The target is a VacJ family lipoprotein.

Target sequence: MAFLSACAGTQSRNTDPINDPWEGYNRKIHAFNMGVDRYVARPLAKGYDTVTPAPIKRGIGNFFRNLNYPVTAFNQIMQGKWQELGESTDRFLANTIFGLLGFFDIASRADLPYHREDFGQTLAVWGWKDSNYLVMPFLGPYTTRDLLGRSFYGYLHPISYAAREGVYWPIPAELIQLRSELLPLDAEIDAQYDPYVFIRDAWLQRRTNLIYDGSPPELDYEALLEDFEE

Starting minibinder: MKKNLSIKSKEFKKRAKKLLKKYLKKMKELDKEAGDDPDSLKSYYARLAKVYRNARNTLLEGVSDDSQEAIKKKVYKLLGKQNQ

Computed backbone of the complex, before any changes:
Amino acid sequence: MAFLSACAGTQSRNTDPINDPWEGYNRKIHAFNMGVDRYVARPLAKGYDTVTPAPIKRGIGNFFRNLNYPVTAFNQIMQGKWQELGESTDRFLANTIFGLLGFFDIASRADLPYHREDFGQTLAVWGWKDSNYLVMPFLGPYTTRDLLGRSFYGYLHPISYAAREGVYWPIPAELIQLRSELLPLDAEIDAQYDPYVFIRDAWLQRRTNLIYDGSPPELDYEALLEDFEE
Amino acid sequence: MKKNLSIKSKEFKKRAKKLLKKYLKKMKELDKEAGDDPDSLKSYYARLAKVYRNARNTLLEGVSDDSQEAIKKKVYKLLGKQNQ
């Protein structure tokens, strides 16, 4: 239960507290997603992790990350991030040509940084800085801004394009790969007092950091501590 | 085991302020070090989960059983405020 109403996100709709005005709904969808995870996603990811040698899992992960380039590049252009665009383009070309379509991460040996941008980040740069937390069935944490930003995904992302052409298997394949990369976190997340709150707060903190390119607004620690003491 | 401290005691509040300041600083450092790559994200979430757990456990030491739930809620609320 959050009572802090000073956020711009709480001003954008009704008088709901903080960036999670739909917590009741979000907790229900979170519980549904946890059921899907317990009975489907986690077992498949564990099976995949067990039978697949580590170098192959790394290569498959690198391949899927390399497929993000068209979405990243478009949004770097829309945000005016020309240096990052050049770095992402160089990375994509190096890994695609010399790394077997991204299976080998050659670009990291050349110290080319990895960037990931999406249209939700572009909307934030254009002025929509605060948005309400939203849990999507199967997809997990979002905000309203990020959900609207996803509509562009289908025209730029190779996996979405393949799905429109009748090739659907890359979608679950990427999801299983991503879930397998997160398996080491399961025990720590399950041990949290309230896993819903932890995941929400961690995701929102990370999302804010991405929107501000690593320089989010500074916290007032003394004000926060005064609220705790009361 | 020392289970005689309450959330209202001056000694607990002094201890809590010092420890929470330490953990909030750790969270700020984690936020600055986060990158976009998968290994950086995995490290970020693991270290953040440790900060939440350590803050909770350290502040619960020596606290009465009837105060523990209140402290757990306050810790998570405080640590989550960095998104506001």

Every structure and binding outcome here is a computational prediction, not a measurement.

## Y45->H

The first candidate puts histidine in place of Y45, a tyrosine on the binder's second helix that rests against target L185 and A202. Does the modelled binder become less sticky?

Yes, it is predicted to be far less sticky, and no reliable bound pose emerges. Histidine is smaller and more polar, so it probably covers this nonpolar patch poorly. The starting design remains the current lead.

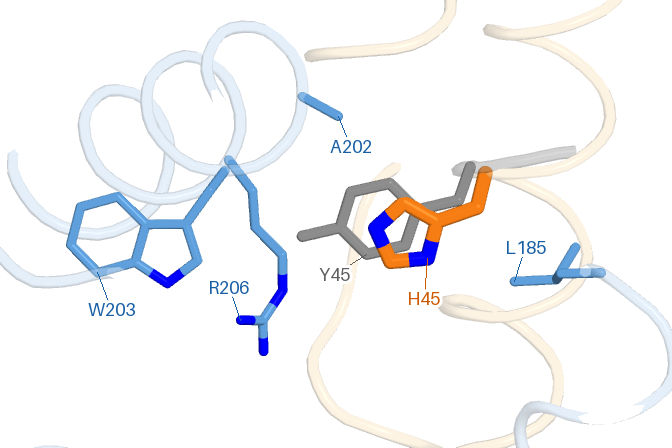
Y45->H, with the old side chain in gray, the new one in orange, and target L185, A202, W203 and R206 in blue. Here and below, any dashes link polar atoms that lie close in one sampled model; a bond that most other predictions lack is treated as absent in the text.

## D36->Y

In the loop between the binder's first two helices, D36 touches target Y114 and forms a salt bridge with target R206. Does a tyrosine here hurt predicted binding?

Yes, badly, and the binder cannot be placed with confidence. Losing the negative charge opposite the arginine is a plausible cause, though the ring's bulk may also matter.

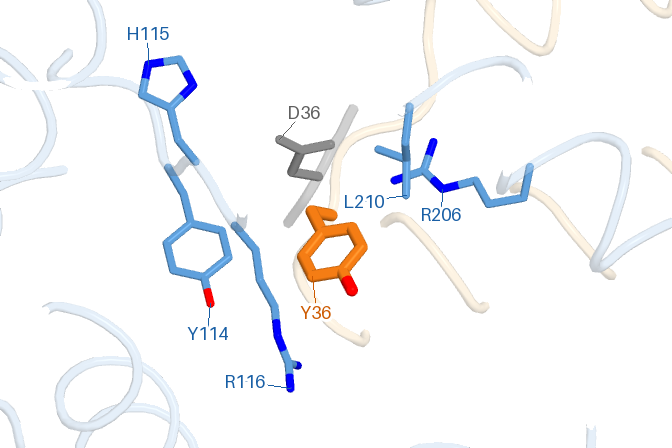
D36->Y beside target Y114, H115, R116, R206 and L210.

## K77->A

K77, on the binder's third helix, has no consistent contact with the target. How does trimming it to alanine compare with the current lead?

The two probably match in predicted binding. Alanine finds no steady partner either, which suggests this side chain contributes little. The substitution is not kept.

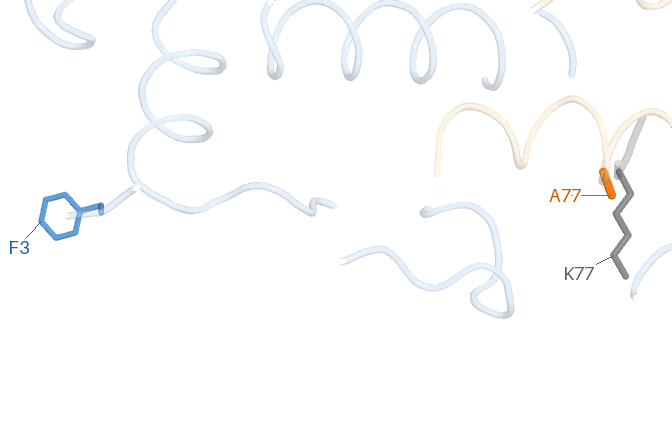
K77->A, shown with target F3.

## L20->Y

L20, on the binder's first helix, nestles against target L225 and F228. Is a tyrosine variant expected to bind less well than the current lead?

Yes, far less well, and its predicted position is uncertain. A larger ring tipped with a hydroxyl may not fit the greasy space that leucine fills.

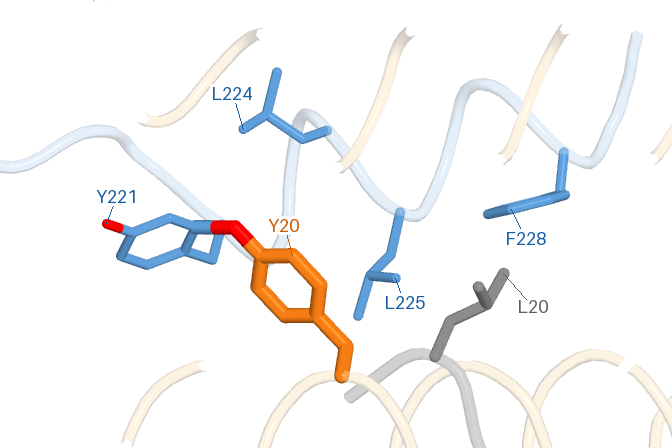
L20->Y among target Y221, L224, L225 and F228.

## D31->P

Binder D31 lies near the end of the first helix, against target N209. Any binding penalty from proline?

None is predicted, and no bonus either. Proline touches target Q205 and N209, and a backbone hydrogen bond links it to the latter, while the one between binder A34 and target R206 disappears. Proline often disrupts helices, but may be tolerated this close to the end of one. The current lead keeps its aspartate.

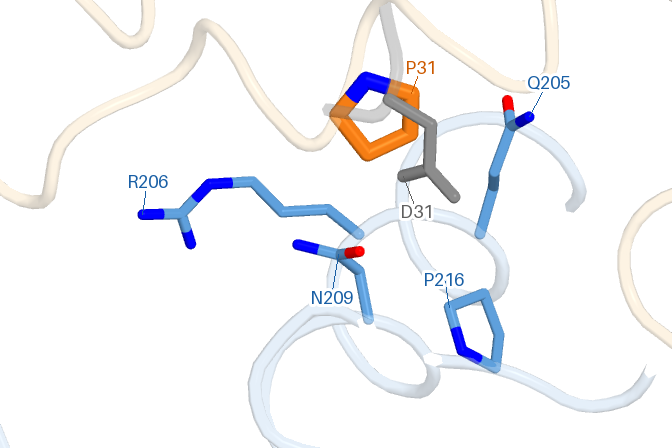
D31->P near target Q205, R206, N209 and P216.

## K25->Q

K25, on the binder's first helix, makes no lasting contact with the target. With neutral glutamine there, does the binder become less sticky?

No, it is predicted to be about equally sticky. Glutamine only grazes target Y221, so the positive charge seems dispensable in this design. Lysine stays.

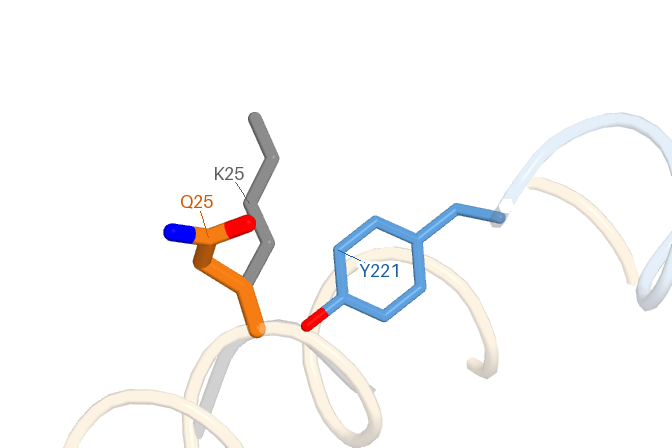
K25->Q next to target Y221.

## L41->F

L41, on the binder's second helix, leans on target R206. Does phenylalanine hurt binding?

Yes, predicted binding weakens, and there is no dependable pose to inspect. Arginine has a hydrocarbon stem that nonpolar groups can lie against, and leucine's size and shape may suit it better than a flat ring.

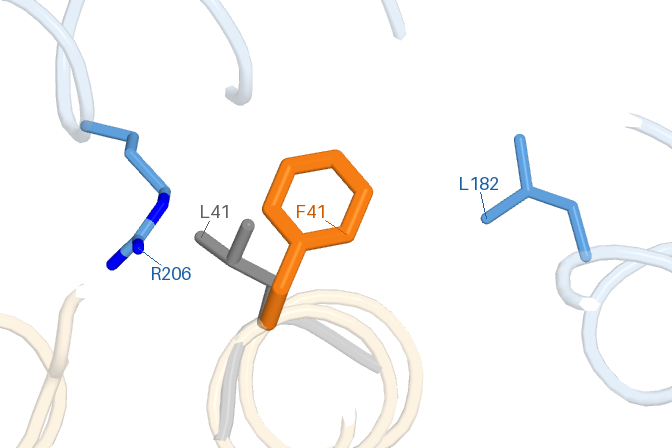
L41->F with target L182 and R206.

## K50->N

Further along the binder's second helix, K50 just brushes target E188. How does an asparagine variant measure up?

It probably underperforms the current lead in predicted binding, and its placement is unclear. So faint a contact explains little. Lysine may offer some attraction to the glutamate, or asparagine may simply support the helix less well.

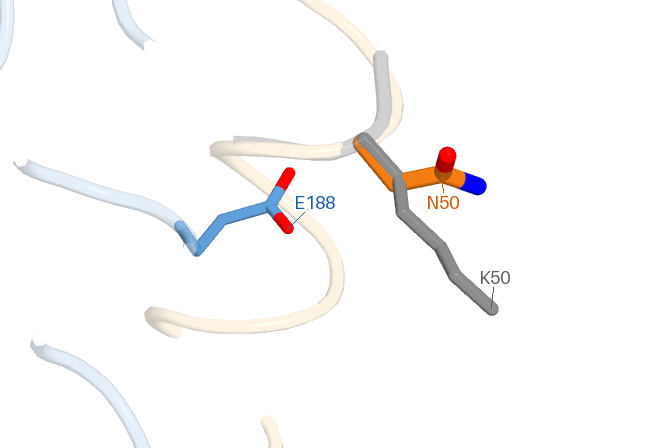
K50->N beside target E188.

## L48->M

L48, also on the binder's second helix, sits against target F198 and A202. Does the methionine variant bind less well than the current lead?

No, it is predicted to bind better, and it becomes the current lead. Methionine keeps only the contact with target F198, but new ones appear elsewhere: binder K25 meets target Y221, binder M27 makes a backbone hydrogen bond to target Q205, and binder D31 forms a salt bridge with target R206. The flexible, unbranched side chain may let the first helix settle more snugly.

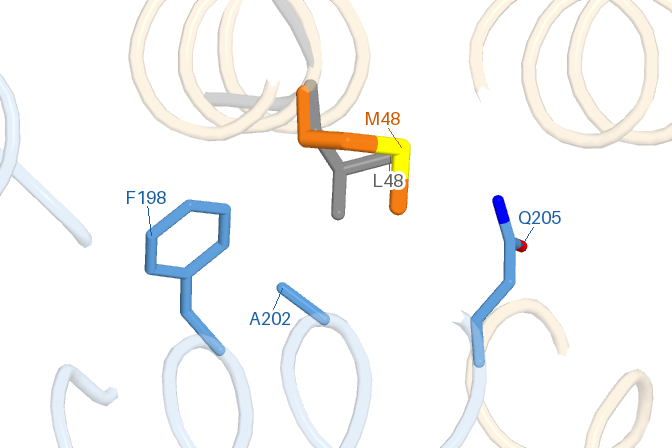
L48->M with target F198, A202 and Q205.

## L41->N

With M48 carried forward, this candidate changes binder L41, the leucine lying against target R206, to asparagine. Any binding penalty?

Yes, a large one is predicted. Asparagine does hydrogen-bond to target R206, but that arginine loses its salt bridge with binder D31 and its backbone hydrogen bond with binder A34. A new polar bond apparently cannot replace leucine's nonpolar fit.

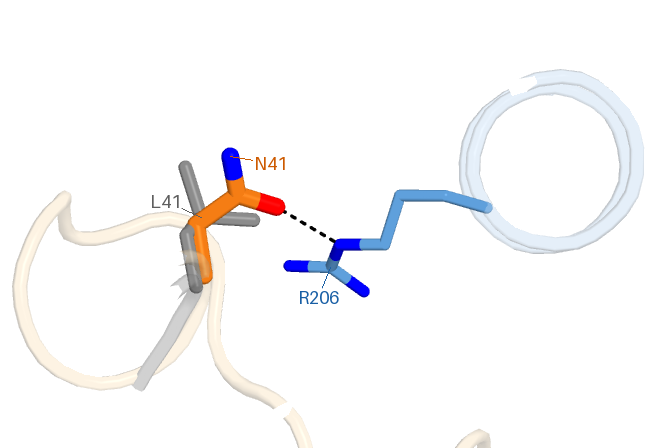
L41->N next to target R206.

## L78->V

In the current lead, L78 on the third helix touches target L225 and F228. With the shorter valine, does the binder become less sticky?

No, it is predicted to become much stickier, and this candidate takes over as the current lead. Valine reaches only target F228. Meanwhile, binder L24 gains contact with target L224, and target D201 picks up packing from binder Y52 and a salt bridge from binder K81, which lets go of target D227. Some hydrogen bonds are lost too, but the smaller side chain may allow a better overall seating.

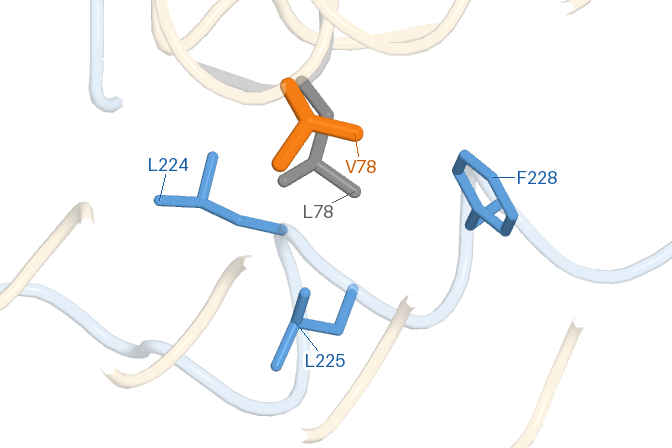
L78->V among target L224, L225 and F228.

## L79->V

Next door, binder L79 makes only glancing contact with target D201. Does the same shortening to valine hurt binding here?

Yes, computed binding drops sharply. Valine has no steady target contact, binder Y52 loses its hold on target D201, and binder L24 parts from target L224. The leucine may support the binder's own fold and so position the residues that do meet the target.

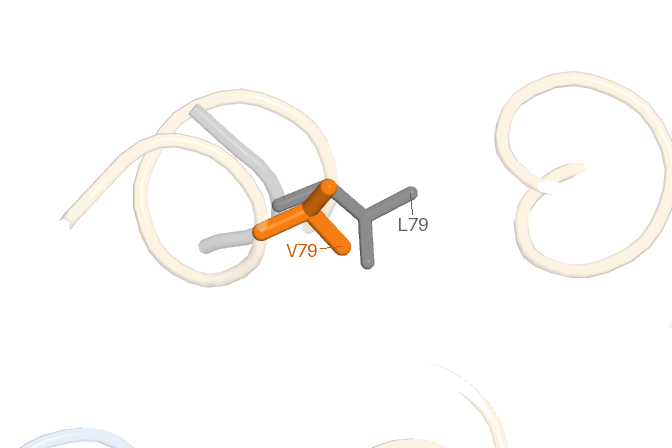
L79->V, with no target residue close enough to be drawn.

## Y52->Q

Y52, on the binder's second helix, lies against target F198 and D201 and hydrogen-bonds to the latter. How does glutamine compare?

It is expected to underperform the current lead by a wide margin, with no trustworthy pose. Glutamine can form hydrogen bonds, but probably lacks the reach and broad aromatic face needed to engage both target residues.

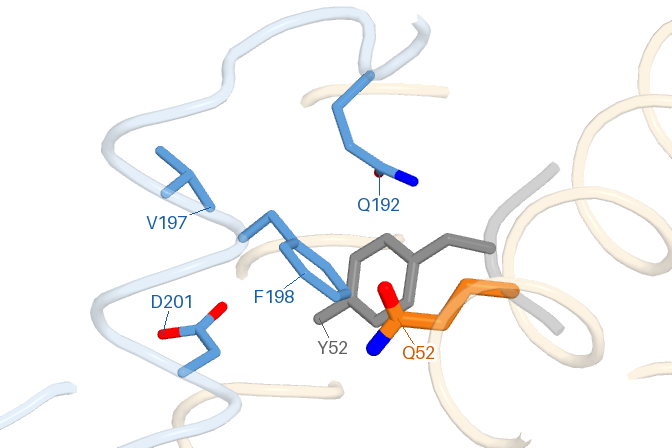
Y52->Q near target Q192, V197, F198 and D201.

## K42->Y

K42, on the binder's second helix, lightly touches target E181 and L185. Does a tyrosine variant bind less well than the current lead?

Yes, far less well in the prediction. The ring settles onto target P184 and L185, but the binder's first helix loses contacts, including L24 with target L224 and M27 with target Q205. The added bulk may shift the binder, gaining local packing at a greater cost elsewhere.

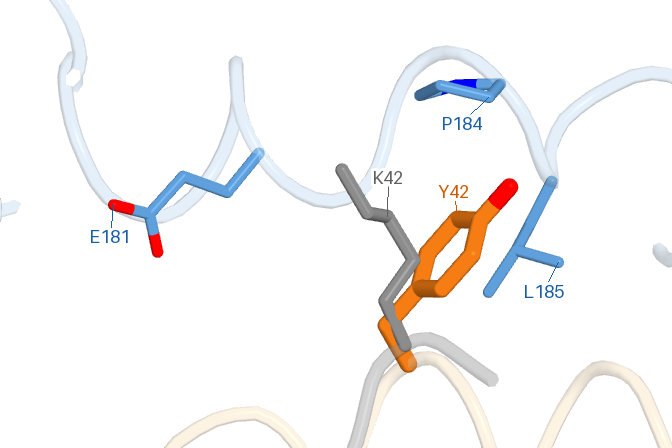
K42->Y beside target E181, P184 and L185.

## L41->Y

Binder L41 still rests on target R206 in the current lead. Any binding penalty from tyrosine?

Yes, the predicted penalty is heavy. Tyrosine gives up the arginine and merely skims target W203, while target D201 loses its packing with binder Y52 and its salt bridge with binder K81. Together with phenylalanine and asparagine, this suggests a site that needs both leucine's shape and its nonpolar character.

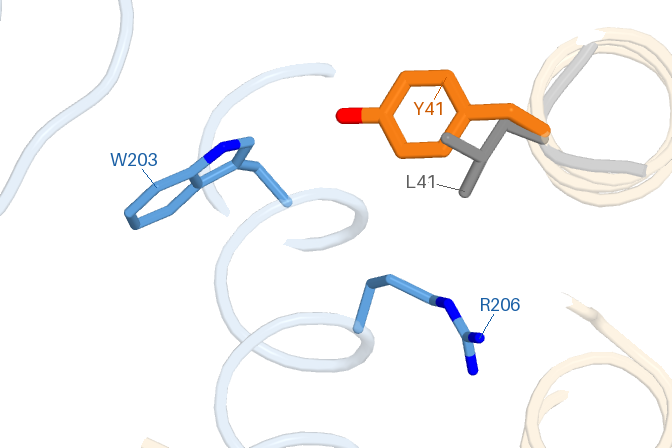
L41->Y with target W203 and R206.

## K73->N

K73, on the binder's third helix, scarcely reaches target Y193 in the current lead. With asparagine, does the binder become less sticky?

Yes, it is modelled as much less sticky, even though asparagine both touches and hydrogen-bonds to target Y193. The local contacts do not explain this. The cause may lie further away, where target D201 again loses its packing with binder Y52 and its salt bridge with binder K81, and binder R56 releases the backbone of target A191.

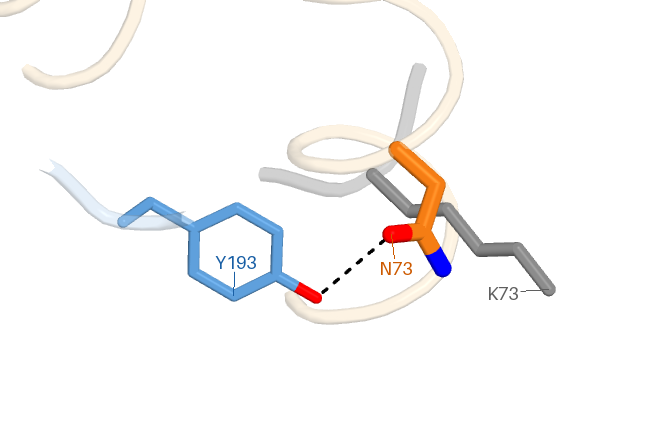
K73->N next to target Y193.

## The resulting design

The best design carries L48->M/L78->V and is predicted to bind far better than the starting one, with a confidently modelled interface.

Final sequence: MKKNLSIKSKEFKKRAKKLLKKYLKKMKELDKEAGDDPDSLKSYYARMAKVYRNARNTLLEGVSDDSQEAIKKKVYKVLGKQNQ

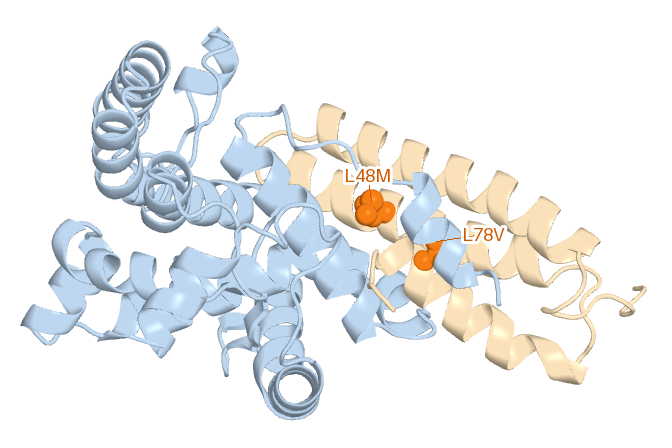
The whole final complex, with the target in pale blue, the binder in pale orange, and the L48->M/L78->V side chains as orange spheres.

## What this target wants from a binder

The predictions favor nonpolar side chains of closely matched size. Against target Y221, L224, L225 and F228, that means binder L20 and L24, with a compact valine at 78. Across target L185, F198 and A202, it means tyrosines at binder positions 45 and 52 and a flexible methionine at 48.

Polar contacts surround this packing. Around target R206, the predictions favor keeping binder L41 and the nearby D36. Target D201 is held by binder Y52 and K81, and several candidates with weaker predicted binding loosen that arrangement. Binder R53 and Y76 also engage target E188 and Y193, respectively, though neither is varied here.

The predictions argue against aromatic rings at binder positions 20, 36, 41 and 42, and against smaller polar replacements at 41, 45 and 52. They also favor leaving binder K50, K73 and L79 alone, however little these touch the target. A new local contact can accompany weaker predicted binding, so each substitution is best judged across the whole interface.